# Substitutions in a nanobody designed against a Parcubacteria nucleotidyltransferase

Target, a nucleotidyltransferase from the Parcubacteria group: MGPDKNKDDTAYLRLMLDAFAKIRAFTEGMSYEDFSVDSKSQSAVIMQLEVVGELAKKVPDSIKISIDIPWKQMAGLRDVVAHDYFSIDLPTIWYTLKNNVPAAALRIKEYLE

Starting nanobody, numbered sequentially: QVQLQESGGGLVQAGGSLRLSCAASGSIVSKYIMGWYRQAPGKQRELVAHSPPGIWDNYADSVKGRFTISRDNAKNTVYLQMNSLKPEDTAVYYCNAQRYSPSDSVEEYWGQGTQVTVSS

A model of the two together, with the target as the first chain:
Amino acid sequence: MGPDKNKDDTAYLRLMLDAFAKIRAFTEGMSYEDFSVDSKSQSAVIMQLEVVGELAKKVPDSIKISIDIPWKQMAGLRDVVAHDYFSIDLPTIWYTLKNNVPAAALRIKEYLE
Amino acid sequence: QVQLQESGGGLVQAGGSLRLSCAASGSIVSKYIMGWYRQAPGKQRELVAHSPPGIWDNYADSVKGRFTISRDNAKNTVYLQMNSLKPEDTAVYYCNAQRYSPSDSVEEYWGQGTQVTVSS
């Protein structure tokens, strides 16, 4: 008998996965050179990273302890963008999309399975 | 030219802690993806942790919960706090700085390495 996965307890996790999937779709087939000159894709990705940060704040602590991802740093993304207005530079965003986002998505998927 | 200098390595007993430092020439820590890699004898160099500026950090599975990367932009220095050390953490640890460039894919610099030895 697995744990009871009601909507409220895991809903934020599924929304985080949706945001990660959107980031992947927005940048599919792009090189960094392509991304660096595509302001529409840049804005879309940054928005989804802010969404991830806000969702990370809402995930219950009891669930966070079971998923080994950097919750505090993820939650801080919205504050960085909102206060410092694009303080995150494009090379850093691109590295994060190719490395950190897939790693976080994998951990969340493992928990939900 | 960017230079990276590691320090803080040494011999420590299993269960112990060490803090590695990486001092960078120039003001790059605030703009570069900083990272720590390690290479044990007979093995390939592997990622330990990386820290993009303003974005969250990532860790190898083998060190999660035990190691913490941090950066001090004012001192242009990055750190690796290593707790609960195990003999399998024995390796040369390298500091790394990376930045994507439209004309050159990835600009990358390496330090010379510092030995960490964990005795059982």

All structures and effects on binding were computed by a prediction model, not measured in the laboratory.

## Ile55 to Met and Gln98 to Ile

Ile55 in the binder's CDR2 lay against target Leu77, Thr92 and Thr96, while Gln98 in CDR3 grazed target Tyr95. With both substitutions, the predicted hold on the target tightened, and this variant became the working design. Met55 kept Leu77 and Thr96, and Ile98 rested on Tyr95. Flexible methionine may have fitted its largely nonpolar surroundings better, although neither change was tested alone.

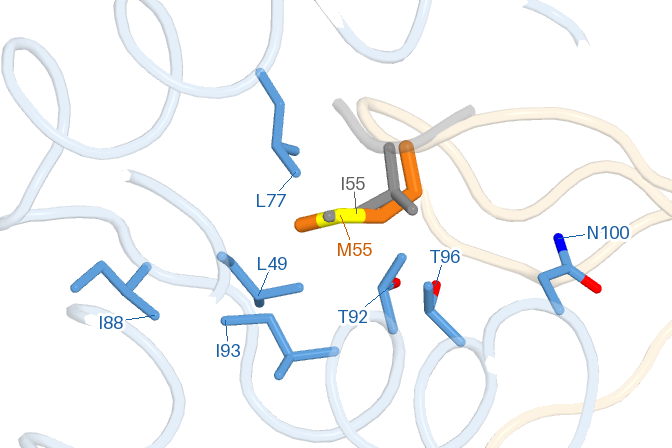
Ile55 to Met near target Leu77, Thr92 and Thr96, with the old side chain gray, the new one orange and target residues blue. Dashes in these pictures mark polar contacts in a single prediction; the discussion ignores those that don't recur across predictions.

## Tyr100 to Pro and Ser101 to Gln

In CDR3, Tyr100 contacted target Tyr32, Pro91, Trp94 and Tyr95, and Ser101 brushed Tyr32. The pair boosted predicted affinity and was kept. Pro100 retained only Tyr32 and Pro91, and Gln101 remained peripheral. The contacts did not explain the gain, though proline may have stiffened the loop.

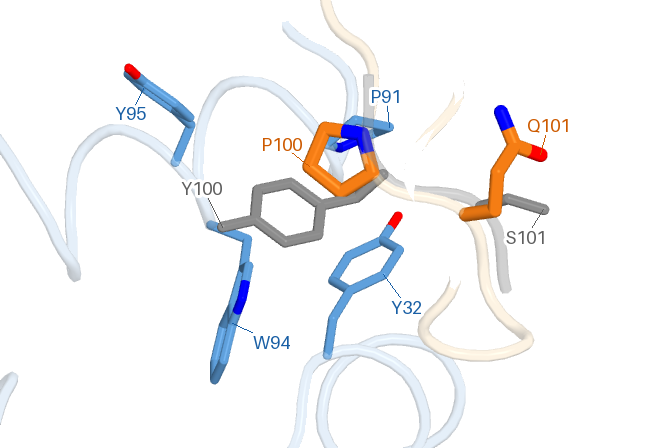
Tyr100 to Pro and Ser101 to Gln, with target Tyr32, Pro91, Trp94 and Tyr95.

## Asn58 to Asp

Asn58 in CDR2 made marginal contact with target Asn99, Asn100 and Ala103. With aspartate there, the target was predicted to be held more tightly, and the substitution was adopted. Asp58 settled against Asn100. Because the two side chains are similar in shape, the added charge or altered hydrogen-bonding preference probably mattered, although no salt bridge appeared.

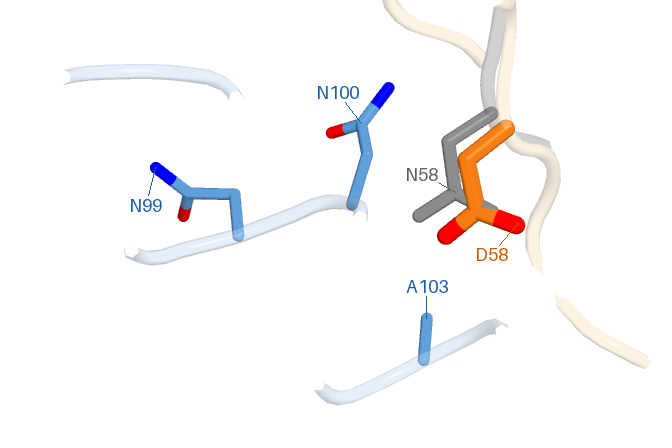
Asn58 to Asp, with target Asn99, Asn100 and Ala103.

## Trp56 to Phe and Gln101 to Tyr

Trp56 in CDR2 nestled among target Leu49, Pro70, Gln73, Met74, Leu77, Thr96, Asn100 and Val101, with a backbone hydrogen bond to Asn100. Gln101 skimmed target Tyr32. Following these substitutions, modelled binding was far weaker, and the working design stood. No reliable complex emerged. The likelier cause was the smaller ring at 56 underfilling a pocket, but Tyr101 could not be excluded.

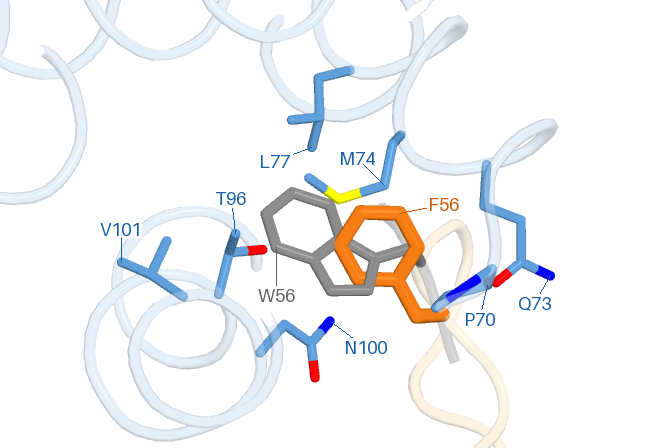
Trp56 to Phe, with target Pro70, Gln73, Met74, Leu77 and Val101.

## Ile98 to Leu and Arg99 to Gln

Ile98 rested on target Tyr95, while Arg99 formed a salt bridge with target Asp89 and leaned on Pro91. Predicted affinity worsened, and the variant was dropped. Leu98 and Gln99 preserved the Tyr95 and Pro91 contacts, but neutral glutamine could not form the salt bridge, which probably accounted for the decline.

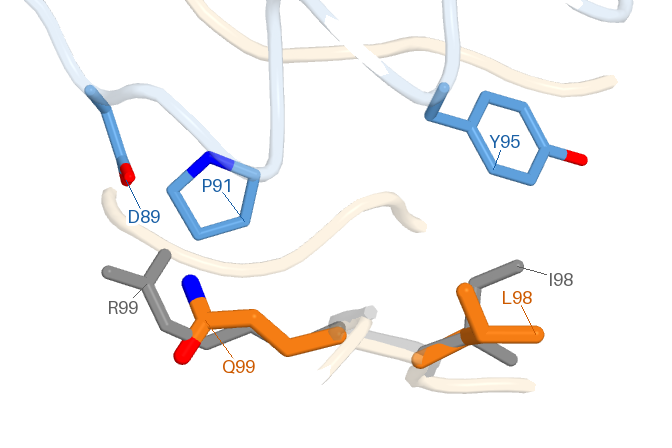
Ile98 to Leu and Arg99 to Gln, with target Asp89, Pro91 and Tyr95.

## Met55 to Val

In the working design, Met55 reached target Leu49, Leu77 and Thr96. With valine in its place, the predicted hold loosened greatly, so methionine stayed. The binder could no longer be placed with confidence. Valine was presumably too short to reach into this hydrophobic patch.

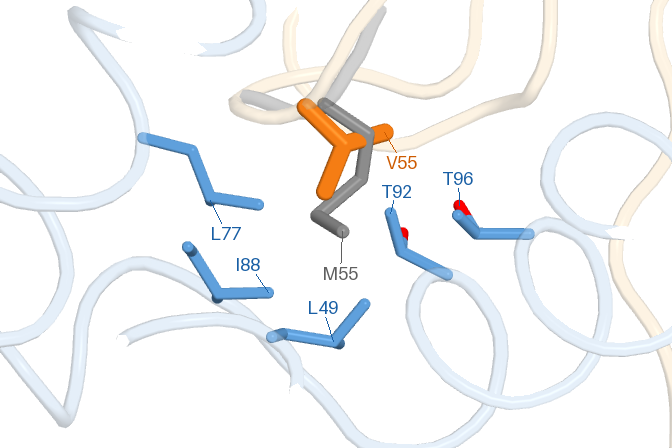
Met55 to Val, with target Leu49, Leu77 and Thr96.

## Ile98 to Gln and Ser103 to Gly

Ile98 contacted target Tyr95, and Ser103 in CDR3 lay at the edge of target Glu33. The substitutions raised predicted affinity, and both entered the working design. The restored Gln98 still lay on Tyr95, Gly103 made a backbone hydrogen bond to Glu33, and binder Trp56 gained contact with target Phe20. Glycine's backbone freedom may have let the loop approach Glu33, though its effect was not isolated.

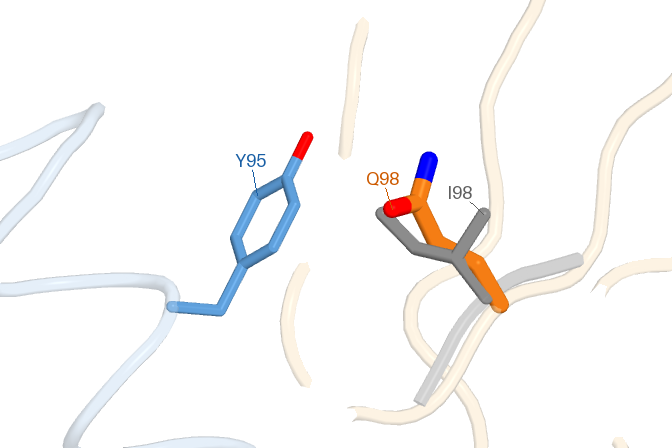
Ile98 to Gln, with target Tyr95.

## Ile33 to Val and Gln101 to Glu

Ile33 in CDR1 touched target Thr92 and Tyr95, and Gln101 grazed target Tyr32. The target was predicted to be held about equally tightly, and the working design was unchanged. Val33 kept only Tyr95, Glu101 stayed marginal, and binder Asp104 lost a hydrogen bond to the backbone of target Glu33. These losses appeared tolerable, unless the substitutions offset each other.

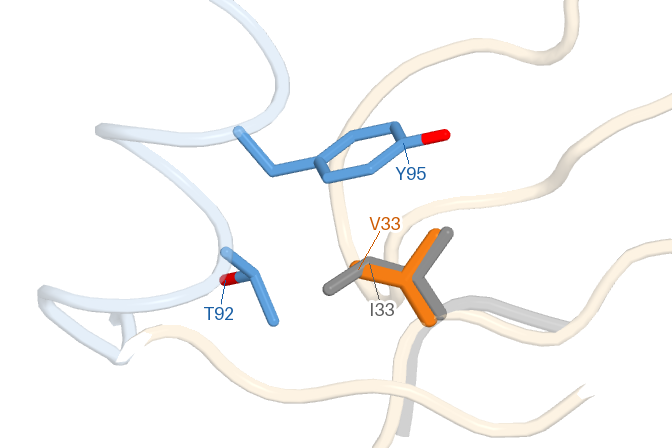
Ile33 to Val, with target Thr92 and Tyr95.

## Asp58 to Thr and Pro102 to Ala

Asp58 sat against target Asn100, and Pro102 in CDR3 against target Tyr32. Following the change, the binder was expected to bind much more weakly, and the variant was discarded. Thr58 added a hydrogen bond to Asn100, but Ala102 only skimmed Tyr32 and Glu33. Binder His50 lost its packing against Asn100, and Lys64 its hydrogen bond to the backbone of target Asp68. Either the loss of charge at 58 or a looser CDR3 could have been responsible.

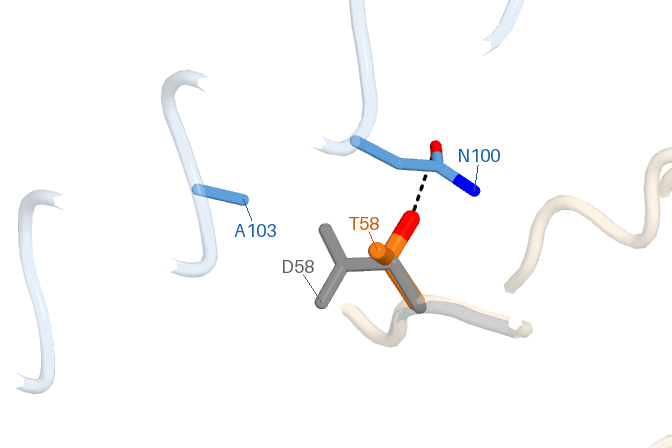
Asp58 to Thr, with target Asn100 and Ala103.

## Arg99 to Phe

Arg99 paired with target Asp89 and contacted Pro91. Predicted affinity fell with phenylalanine, and arginine was retained. Phe99 kept Pro91 but had no salt bridge, and binder Trp56, Gln98 and Asp104 each lost an interaction. Together with the glutamine variant, this suggested that the position needed its positive charge.

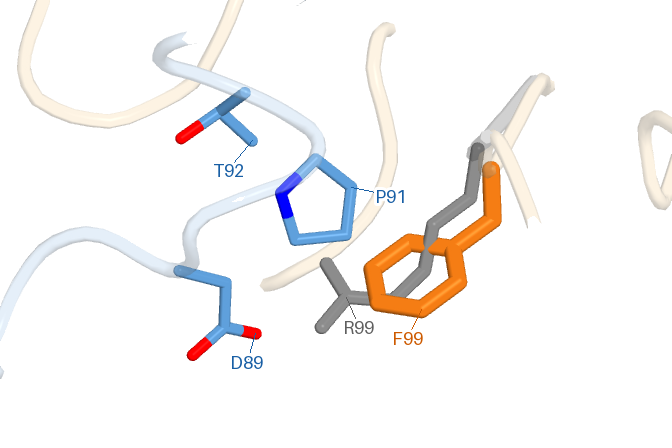
Arg99 to Phe, with target Asp89, Pro91 and Thr92.

## Pro53 to Val and Trp56 to Gln

Pro53 in CDR2 touched target Thr92, and Trp56 filled the pocket that now included target Phe20. With both replaced, the modelled hold loosened drastically, and neither substitution was kept. No dependable binding arrangement was found. Loss of the indole ring was the probable cause, though removing proline could also have reshaped the loop.

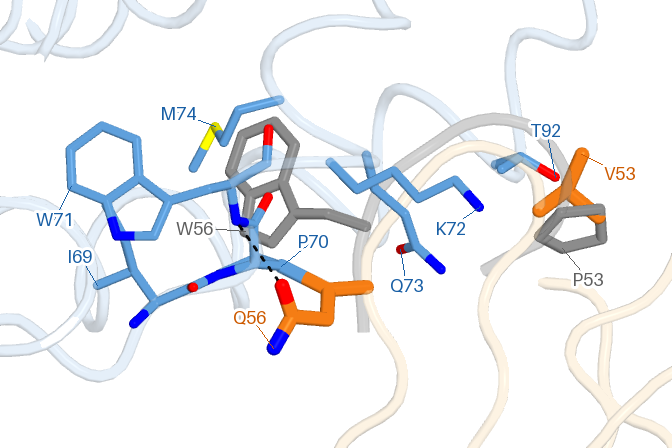
Pro53 to Val and Trp56 to Gln, with target Pro70, Gln73, Met74 and Thr92.

## Trp56 to Gln

Here only Trp56, lodged among target Pro70, Met74, Leu77 and their neighbors, was replaced. The substitution severely compromised predicted affinity and was rejected. Again no credible complex formed, so this change sufficed without Val53. A smaller, polar side chain apparently could not stand in for tryptophan in a mostly hydrophobic pocket.

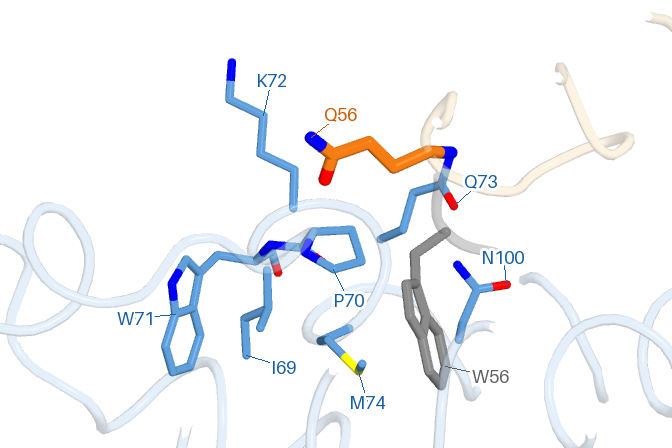
Trp56 to Gln, with target Pro70, Gln73, Met74 and Asn100.

## Pro100 to Arg and Gly103 to Phe

Pro100 now contacted target Tyr32, Pro91 and Trp94, and Gly103 made its backbone hydrogen bond to target Glu33. The target was predicted to be held far more weakly, so the working design remained. Arg100 kept only Tyr32, Phe103 lost the hydrogen bond, and binder Trp56, Gln98 and Asp104 also shed interactions. The bulkier residues may have disrupted a loop shape supported by proline and glycine.

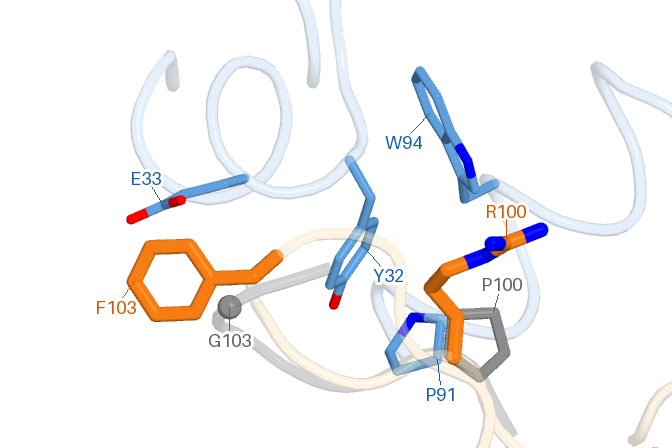
Pro100 to Arg and Gly103 to Phe, with target Tyr32, Glu33, Pro91 and Trp94.

## Met55 to Phe

Met55 lay against target Leu49, Leu77 and Thr96. Following substitution, modelled binding was weaker, and methionine was kept. Phe55 gained Thr92 and Ile93 but lost Leu49. Binder Trp56 gained a hydrogen bond to the backbone of target Asn100, while His50 and Asp104 each lost one. The rigid ring probably could not follow methionine toward Leu49.

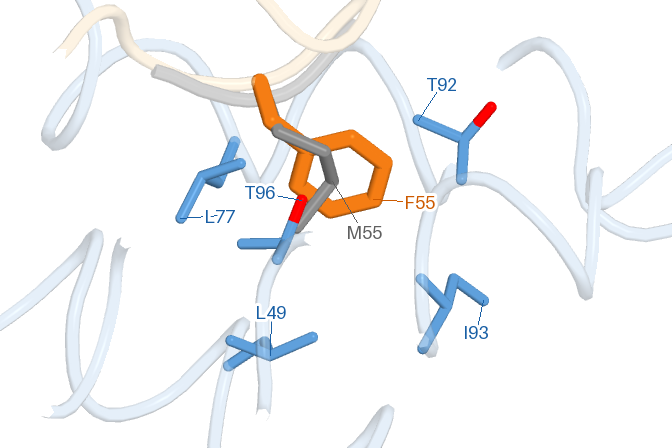
Met55 to Phe, with target Leu49, Leu77, Thr92, Ile93 and Thr96.

## Asp57 to Gly and Asp104 to Asn

Asp57 in CDR2 hydrogen-bonded to target Gln73 through both backbone and side chain. Asp104 in CDR3 bonded to the backbone of target Glu33, close to that residue's like charge. Predicted affinity worsened sharply, and the variant was set aside. Asn104 removed the charge conflict and bonded to target Ser31 and the backbones of Tyr32 and Glu33, but Gly57 kept only its backbone bond. Losing the Asp57 side chain may have outweighed those gains, though Asn104 could itself have been unfavorable.

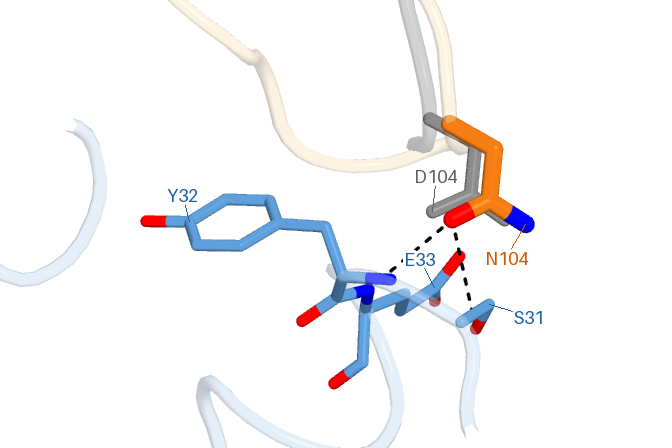
Asp104 to Asn, with target Ser31, Tyr32 and Glu33.

## Asp58 to Val and Asp104 to Asn

Asp58 rested on target Asn100, and Asp104 bonded to the backbone of target Glu33. With this pair, the predicted hold loosened greatly, and the working design was retained. Val58 still touched Asn100, Asn104 bonded to Ser31 and Glu33, and binder Lys64 gained a salt bridge with target Asp68. However, binder His50, Met55 and Trp56 lost packing against target Asn100, Leu49 and Phe20, respectively. Like threonine, a neutral, branched residue at 58 may have unsettled CDR2, but Asn104 was never tested alone and could have shared the blame.

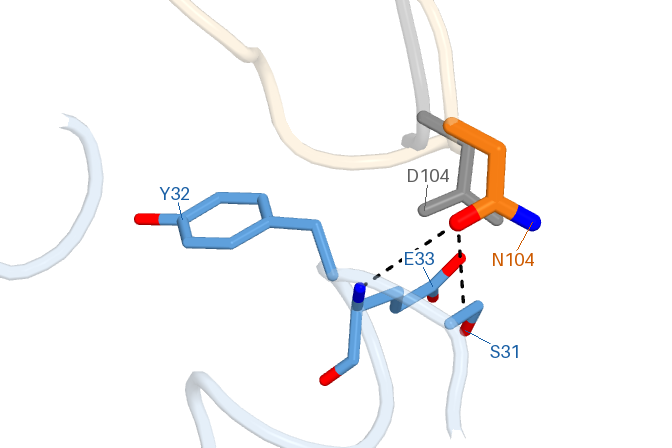
Asp104 to Asn, with target Ser31, Tyr32 and Glu33.

## What the predictions favor against this target

The best design carried Ile55 to Met, Asn58 to Asp, Tyr100 to Pro, Ser101 to Gln and Ser103 to Gly, with position 98 back at glutamine. It had a confidently modelled interface and was predicted to bind far better than the starting nanobody.

Its sequence: QVQLQESGGGLVQAGGSLRLSCAASGSIVSKYIMGWYRQAPGKQRELVAHSPPGMWDDYADSVKGRFTISRDNAKNTVYLQMNSLKPEDTAVYYCNAQRPQPGDSVEEYWGQGTQVTVSS

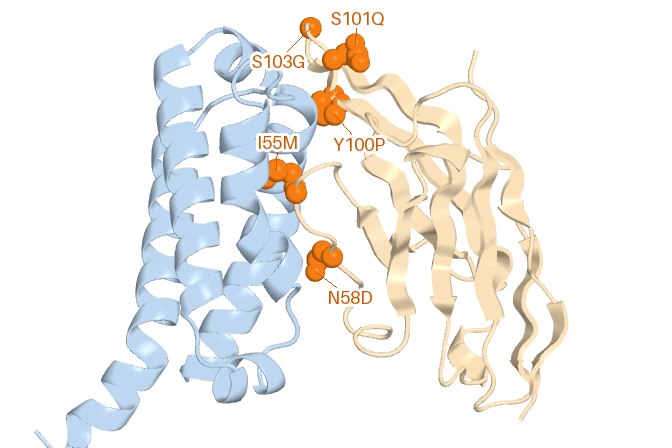
The whole final complex, with the target pale blue, the binder pale orange and side chains differing from the start as orange spheres.

The predictions favored an interface centered on CDR2, with tryptophan at 56 filling the target's hydrophobic pocket and a long, flexible methionine at 55 reaching target Leu49 and Leu77. Aspartate was preferred at 58, beside target Asn100, and probably at 57, bonded to Gln73. Binder His50 at target Tyr95 and Asn100, and the salt bridge from binder Asp61 to target Arg107, supported the interface but were never varied.

In CDR3, the predictions favored arginine at 99 opposite target Asp89. On the evidence of paired substitutions, they also favored prolines at 100 and 102 against target Tyr32, and glycine at 103 beside Glu33. Positions 33, 98 and 101 appeared more tolerant.

The changes to avoid were smaller residues at 56, short or aromatic ones at 55 and neutral ones at 99. Less certainly, so were branched residues at 58, bulk at 103 and asparagine at 104. New hydrogen bonds did not rescue predicted binding when established CDR2 contacts were lost.